Engineer: This site on a response regulator receiver domain-containing protein from Neisseriales mixes nonpolar helical surface with charged side chains. How does a nanobody cover one while accommodating the other?

The target is: MSKQVLIVDDSRVSRMLARAYLEESRPDWQFFEASCGEDAIALVQKEAIELVTLDVNMPGMSGLAAGEQILRLRPKAQVVVLSANVQSSVRQRAESLGMQFLQKPITESTIARLLELVEGT

The starting nanobody is: QLQLVESGGGLVQAGGSMRLSCAASGSISFVLMGWHRQAPGKQRELVAAIVLGRIWYDDSVKGRFTISRDNTKNTVYLQMNSLKVEDTAVYYCARYPADNPDVVYWGQGTQVTVSS

The two are predicted to dock like this:
């Protein structure tokens, strides 16, 4: 079944990597992109987004703050935050807000883990 | 140590074509590769990128430039057609490491000069 997926990262390269790996694995999914938290929130209000991937470190609104607002707007959406920071406090904060956490870098294995999280259960 | 070596630049008249090559000393399979350019007095900008089956072009070059790769030669190409004076720049090959895409490996650059 097709999913509506929003990829949020201020880095075009990071979005391109994530999208390329996801498209390789799930060619029937539909993708949207945003370069900041504010644009991500606007897209979520406009499109029936089911999965959001969010970089934690973005200029302006942080990925954690954006994810929290997205979940208020779309409580059934899955939000997965991506961070290069391995500190357990970042993971624990994301999870306490109802988000899932994956460690960067974006690789084949990271995307496989993402797919397990969102398609498992 | 990964090395990136660009070639193919030079002088060309507006409306002409030119092909740039970037030879990498290591494998470029599954690696995001890009072409950037820096015009005099301007910031370096990404103009084309390729990873797996996905290609991206900046709007200023879309339809005129084609990025491609040959994984057996570890080489990335930029075919530039319908060149304009504003395409004049130093063109840099870039590799984005999968483990840290904020760290870019740069080639030495190749000058492209488009005369009217």
């Amino acid at each position: 079944m097709s999913k509506q997926v929003l990829i949020v990262d201020d880095s075009r390269v990071s979005r391109m990597l994530a999208r390329a790996y996801l498209e390789e694995s799930r060619p029937d999914w539909q993708f949207f992109e945003a370069s900041c938290g504010e644009d991500a929130i606007a897209l979520v209000q406009k499109e029936a987004i089911e999965l959001v991937t969010l970089d934690v470190n973005m200029p302006g609104m942080s990925g954690l703050a954006a994810g929290e607002q997205i979940l208020r707007l779309r409580p059934k959406a899955q939000v997965v935050v991506l961070s290069a920071n391995v500190q357990s406090s970042v993971r624990q904060r994301a999870e306490s807000l109802g988000m899932q956490f994956l460690q960067k870098p974006i690789t084949e294995s990271t995307i496989a883990r993402l797919l397990e999280l969102v398609e498992g259960t | 140590q990964l090395q990136l070596v660009e070639s193919g630049g030079g002088l060309v008249q507006a409306g002409g074509s030119m092909r740039l090559s970037c030879a990498a000393s290591g494998s470029i399979s599954f690696v995001l590769m890009g072409w950037h350019r820096q015009a005099p007095g301007k910031q370096r900008e990404l103009v084309a990128a390729i990873v797996l089956g996905r290609i991206w072009y900046d709007d200023s070059v879309k339809g005129r430039f084609t990025i491609s790769r040959d994984n057996t030669k570890n080489t990335v190409y930029l075919q530039m057609n319908s060149l304009k004076v504003e395409d004049t720049a130093v063109y840099y090959c870039a590799r984005y490491p999968a483990d840290n895409p904020d760290v870019v490996y740069w080639g030495q650059g190749t000058q492209v000069t488009v005369s009217s």

Analyst: The structures are predictions, and every binding change is computed from them, not measured. Numbering is sequential along each chain, without an antibody scheme. Each round makes substitutions in the running best nanobody, initially your starting sequence.

Engineer: What do Leu32Lys in CDR1 and Asp102Tyr in CDR3 do?

Analyst: They bring a large predicted loss. Leu32 rests against target Val13 and Met16, while Asp102 only grazes target Ser11. The variant has no reliable placement. Burying lysine's charge could be costly, but the two effects cannot be separated.

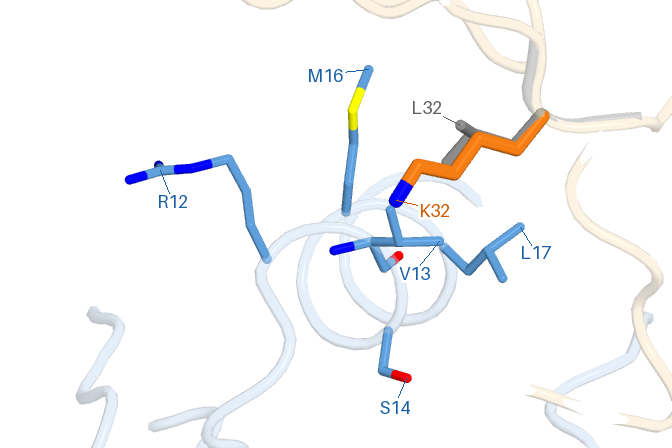
Leu32Lys overlaid on the earlier pose, with the old side chain gray, the new orange, and target Arg12, Val13, Ser14, Met16 and Leu17 blue. Each close-up shows one of several predicted models, with close polar atoms joined by dashes; the text goes by what most predictions agree on, which may be fewer bonds.

Engineer: And Phe30Ile with Leu52Val, in CDR1 and CDR2?

Analyst: Predicted binding is much weaker. Phe30's backbone hydrogen-bonds to target Tyr21, and Leu52 covers target Ala20 and Tyr21. Smaller side chains may leave this patch poorly filled, though their positions are uncertain.

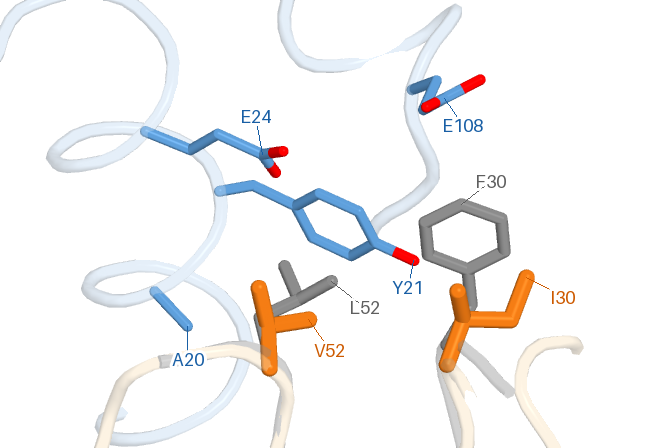
Leu52Val and Phe30Ile with target Ala20, Tyr21, Glu24 and Glu108.

Engineer: What about Val51Leu, Tyr96His and Asp99Arg?

Analyst: They are predicted to destabilize the complex greatly. Originally, Val51 in CDR2 meets target Met16 and Ala20, while CDR3's Tyr96 and Asp99 meet target Val13 and Pro105, respectively. No dependable arrangement emerges to show which disturbance matters.

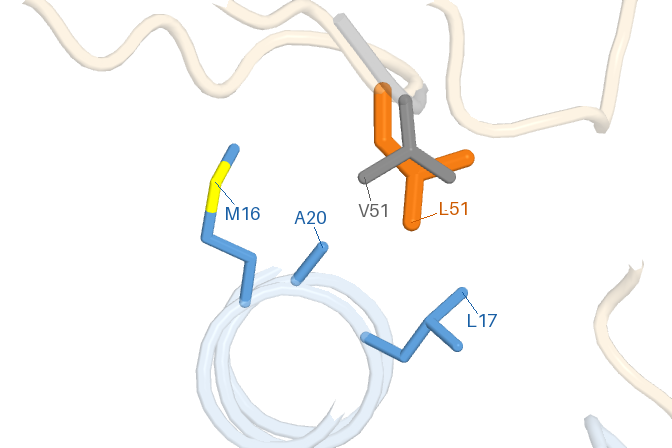
Val51Leu with target Met16, Leu17 and Ala20.

Engineer: How do Leu52Phe and Arg54Tyr fare in CDR2?

Analyst: Predicted binding is about unchanged, so the start remains the running best. Phe52 keeps leucine's contacts and adds target Glu24. Tyr54 still lies against target Met16, Arg19 and Ala20, shedding both a like-charge encounter with Arg19 and a salt bridge to target Glu23. Elsewhere, packing around Met16 shifts and binder Asp102 hydrogen-bonds to target Ser11. These changes may cancel.

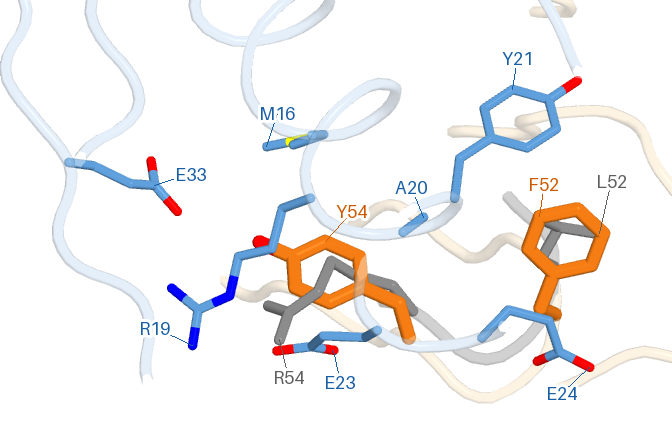
Arg54Tyr and Leu52Phe with target Met16, Arg19, Ala20, Tyr21, Glu23 and Glu24.

Engineer: Suppose Arg54Tyr comes with Leu32Ile and Ile55Phe?

Analyst: That gives a predicted loss. Leu32 and Arg54 originally both press on target Met16, which Ile55 only brushes, and the new contacts are uncertain. Tyr54 appears tolerable in the previous round, so its companions may be responsible.

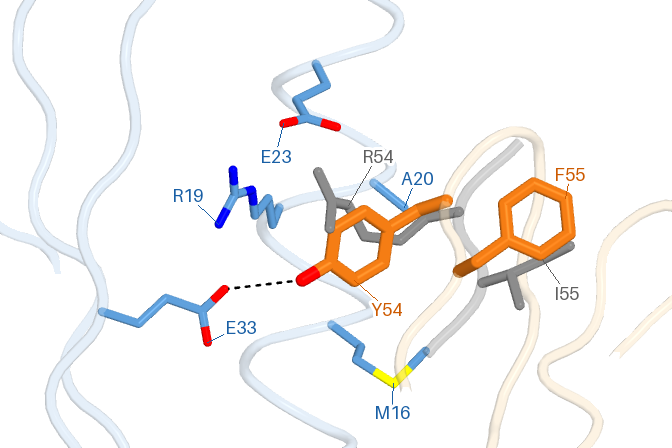
Arg54Tyr and Ile55Phe with target Met16, Arg19, Ala20 and Glu23.

Engineer: What follows from Ile50Val, Leu52Trp and Asn100Met?

Analyst: Much weaker predicted binding. Ile50 hardly reaches target Met16, and Asn100 has no consistent partner. Leu52 is more engaged, so tryptophan might crowd target Ala20 and Tyr21, but no trustworthy placement confirms this.

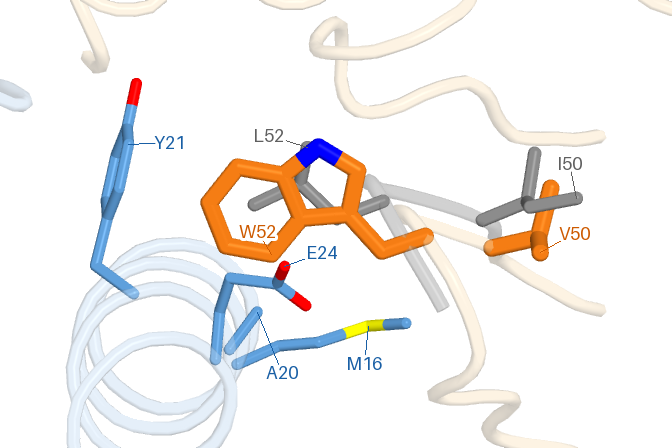
Leu52Trp and Ile50Val with target Met16, Ala20, Tyr21 and Glu24.

Engineer: And Leu52Asp with Tyr96Asn?

Analyst: The predicted loss is large. Short polar groups replace side chains covering target Ala20, Tyr21 and Val13. The new geometry is unresolved, but stripping water from such groups against nonpolar surface is plausibly unfavorable.

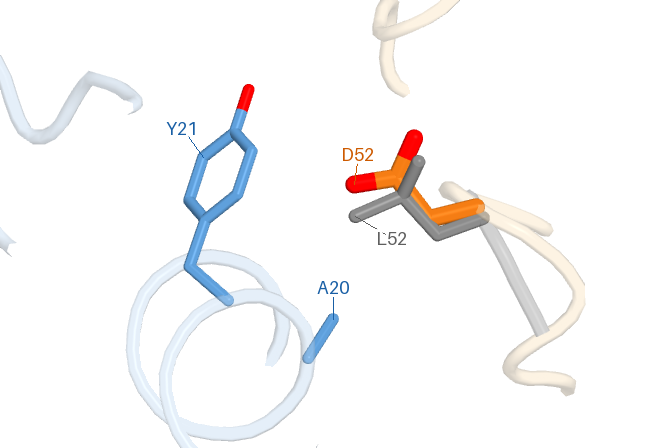
Leu52Asp overlaid on the earlier pose, with target Ala20 and Tyr21.

Engineer: What happens with Gly53Arg and Asp99Glu?

Analyst: They are predicted to stabilize the complex, and both enter the running best. Gly53 has no steady partner, whereas Arg53 forms a salt bridge with target Glu24. Glu99 only skims target Pro105 and Thr107, where Asp99 sits against Pro105. The new charge pair is a likely contributor, though it is not isolated.

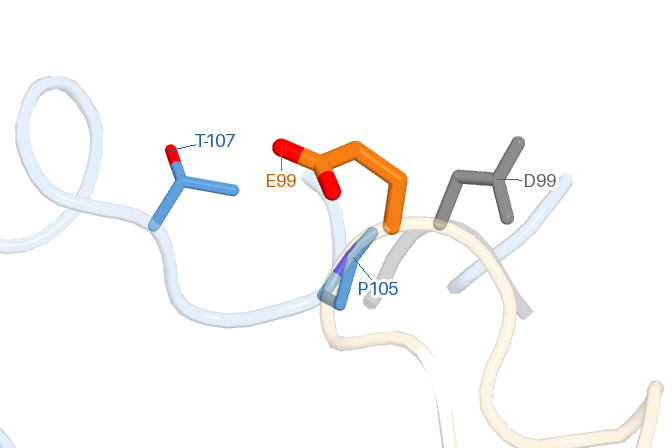
Asp99Glu with target Pro105 and Thr107.

Engineer: What does Arg54Val do alone?

Analyst: Predicted binding is much stronger, and Val54 is carried forward. Arg54 pairs with target Glu23 but holds its positive charge near target Arg19. Valine gives up that bridge, keeps packing against target Arg19 and Ala20, and adds Met16. Tyrosine also removes the charge, without a gain in its earlier combinations, so compact fit probably matters alongside relief of repulsion.

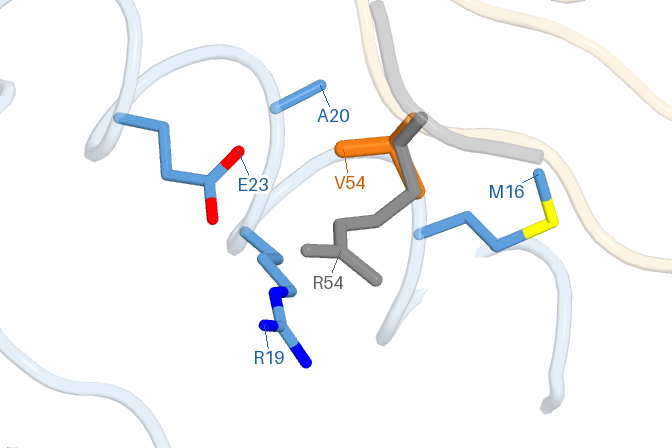
Arg54Val with target Met16, Arg19, Ala20 and Glu23.

Engineer: How about Leu52Trp, Arg53Leu and Asp102Ala?

Analyst: Together they are predicted to destabilize the complex. Trp52 trades target Tyr21 for Glu23, Leu53 loses the bridge to target Glu24, and Ala102 drops a faint contact with target Pro105. Binder Phe30 also loses its hydrogen bond to Tyr21, suggesting that the disturbance spreads between loops.

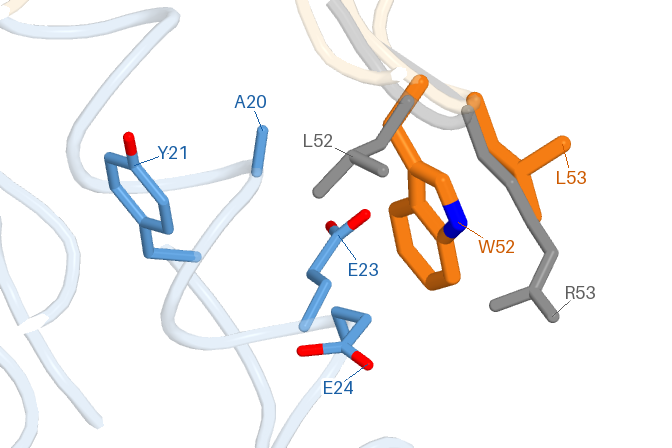
Leu52Trp and Arg53Leu with target Ala20, Tyr21, Glu23 and Glu24.

Engineer: And Leu52Val with Glu99Ser?

Analyst: A large predicted loss results. Val52 retains target Glu24 but no longer reaches Ala20 or Tyr21, and binder Phe30 again loses its hydrogen bond. Position 99 makes little contact either way, so valine's shorter reach seems the likelier cause.

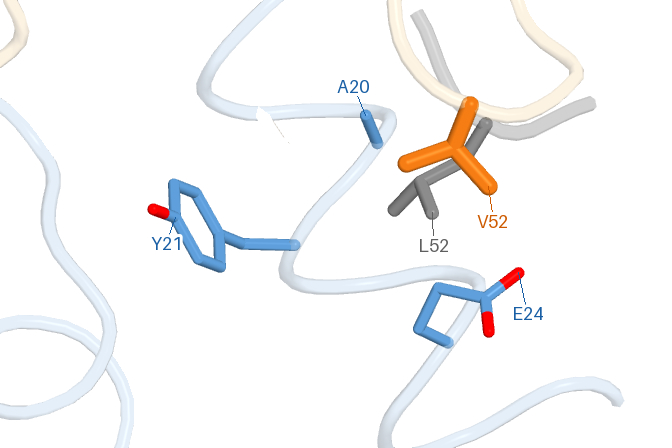
Leu52Val with target Ala20, Tyr21 and Glu24.

Engineer: What of Val54Pro, Ile55Pro and Asn100Gly?

Analyst: Predicted binding is far weaker. Val54 covers target Met16, Arg19 and Ala20, while the other two touch the target only lightly. The variant cannot be placed with confidence. Consecutive prolines restrict the backbone and remove amide hydrogens, which may distort CDR2.

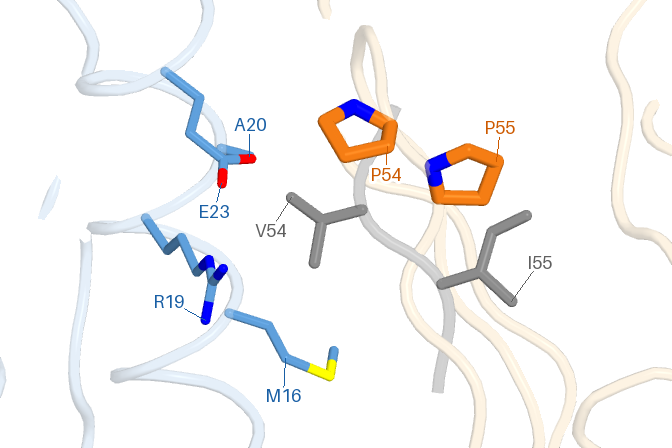
Val54Pro and Ile55Pro with target Met16, Arg19, Ala20 and Glu23.

Engineer: How do Ile50Val, Val54Ile and Pro101Met compare?

Analyst: They give a predicted loss. Positions 50 and 54 keep their partners, while Met101 in CDR3 holds target Leu17 but exchanges Pro105 for Val13. Binder Leu32 loses target Leu17, and binder Arg53 loses its salt bridge. Removing proline may loosen the loop, though no substitution is isolated.

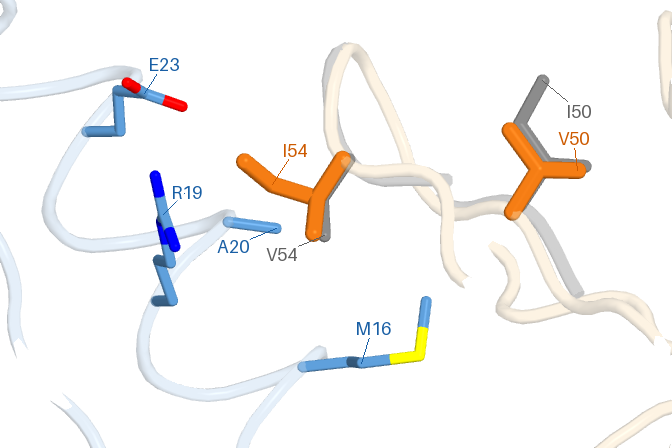
Val54Ile and Ile50Val with target Met16, Arg19, Ala20 and Glu23.

Engineer: What about Phe30Trp and Val51Phe?

Analyst: The pair is predicted to destabilize the complex severely. Trp30 still touches target Tyr21 but loses the hydrogen bond and the contact with target Glu108. Phe51 leaves target Met16 and reaches Leu17 and Tyr21, while binder Leu52 loses Tyr21. The larger rings may compete with their neighbors for space.

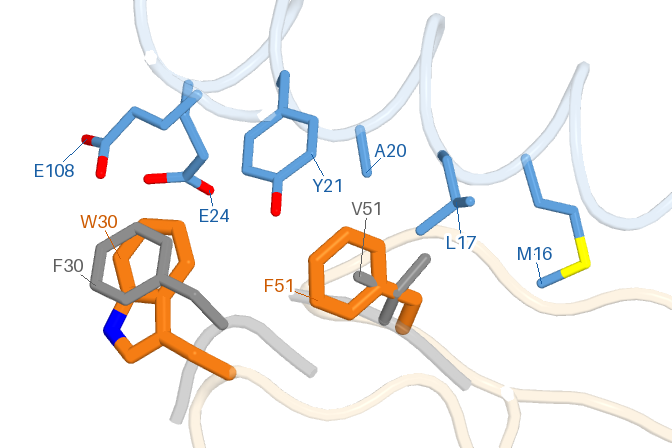
Val51Phe and Phe30Trp with target Met16, Leu17, Ala20, Tyr21 and Glu108.

Engineer: And Leu32Tyr, Tyr96Arg and Val103Glu?

Analyst: Predicted binding is stronger, and all three join the running best. Tyr32 covers target Val13, Met16 and Leu17 just as leucine does, Arg96 keeps target Val13, and position 103 still lacks a steady partner. Target Glu24 gains contact with binder Phe30 but loses its bridge to binder Arg53. These contacts do not clearly explain the gain.

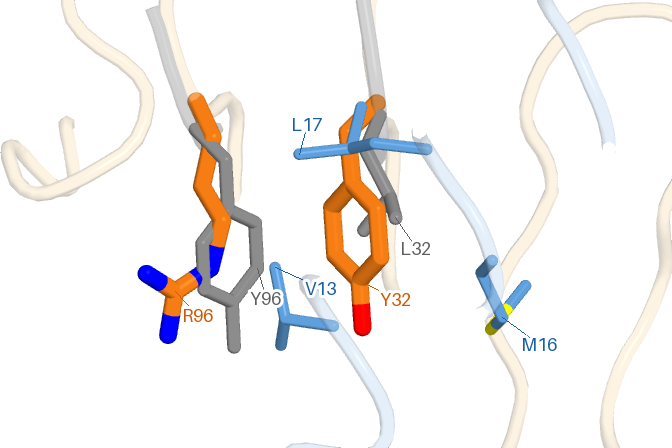
Leu32Tyr and Tyr96Arg with target Val13, Met16 and Leu17.

Engineer: What do Tyr32Phe, Val54Tyr and Glu99Asp do?

Analyst: They produce a large predicted loss. Phe32 loses target Leu17, Tyr54 keeps valine's partners, and Asp99 grazes only target Thr107. Binder Arg53 regains target Glu24, but binder Phe30 loses both its packing and its hydrogen bond with target Tyr21. Extra bulk at 54 might shift the loops, although the other substitutions could contribute.

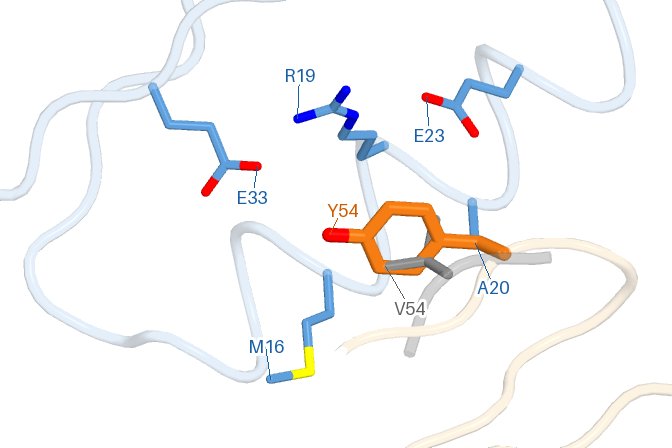
Val54Tyr with target Met16, Arg19, Ala20, Glu23 and Glu33.

Engineer: Which design is best overall?

Analyst: The one carrying Leu32Tyr, Gly53Arg, Arg54Val, Tyr96Arg, Asp99Glu and Val103Glu. Its predicted binding is much stronger than the start's, and its interface is modelled with confidence.

Its sequence is: QLQLVESGGGLVQAGGSMRLSCAASGSISFVYMGWHRQAPGKQRELVAAIVLRVIWYDDSVKGRFTISRDNTKNTVYLQMNSLKVEDTAVYYCARRPAENPDEVYWGQGTQVTVSS

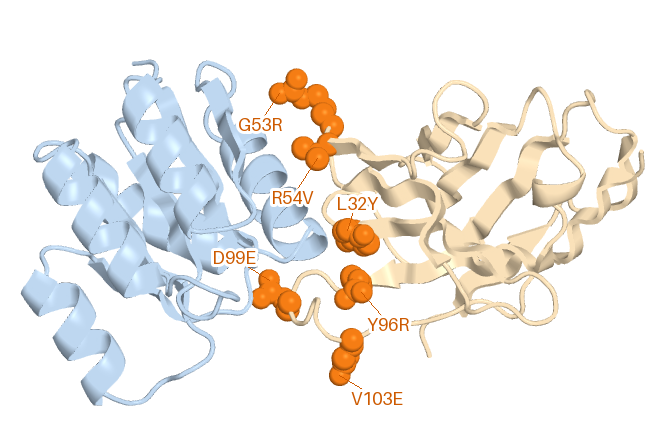
The whole final complex, with the target pale blue, the binder pale orange, and side chains that differ from the start as orange spheres.

Engineer: So what does this target want from a binder?

Analyst: The predictions favor closely fitted cover over target Val13, Met16, Leu17, Ala20 and Tyr21. On the binder, that means compact, uncharged valine at 54, the only substitution with an isolated gain, plus valine at 51 and leucine's reach at 52. Phe30 supplies a ring and a backbone hydrogen bond at target Tyr21. Binder Tyr32, Ala49, Trp56, Arg96 and Pro101 complete the packing, while Arg53 offers a positive charge to the acidic edge, pairing with target Glu23 in the final design.

The predictions argue against positive charge beside target Arg19. With less certainty, because the substitutions come in groups, they also disfavor lysine at 32, larger rings at 30 and 51, prolines at 54 and 55, and valine, aspartate or tryptophan at 52.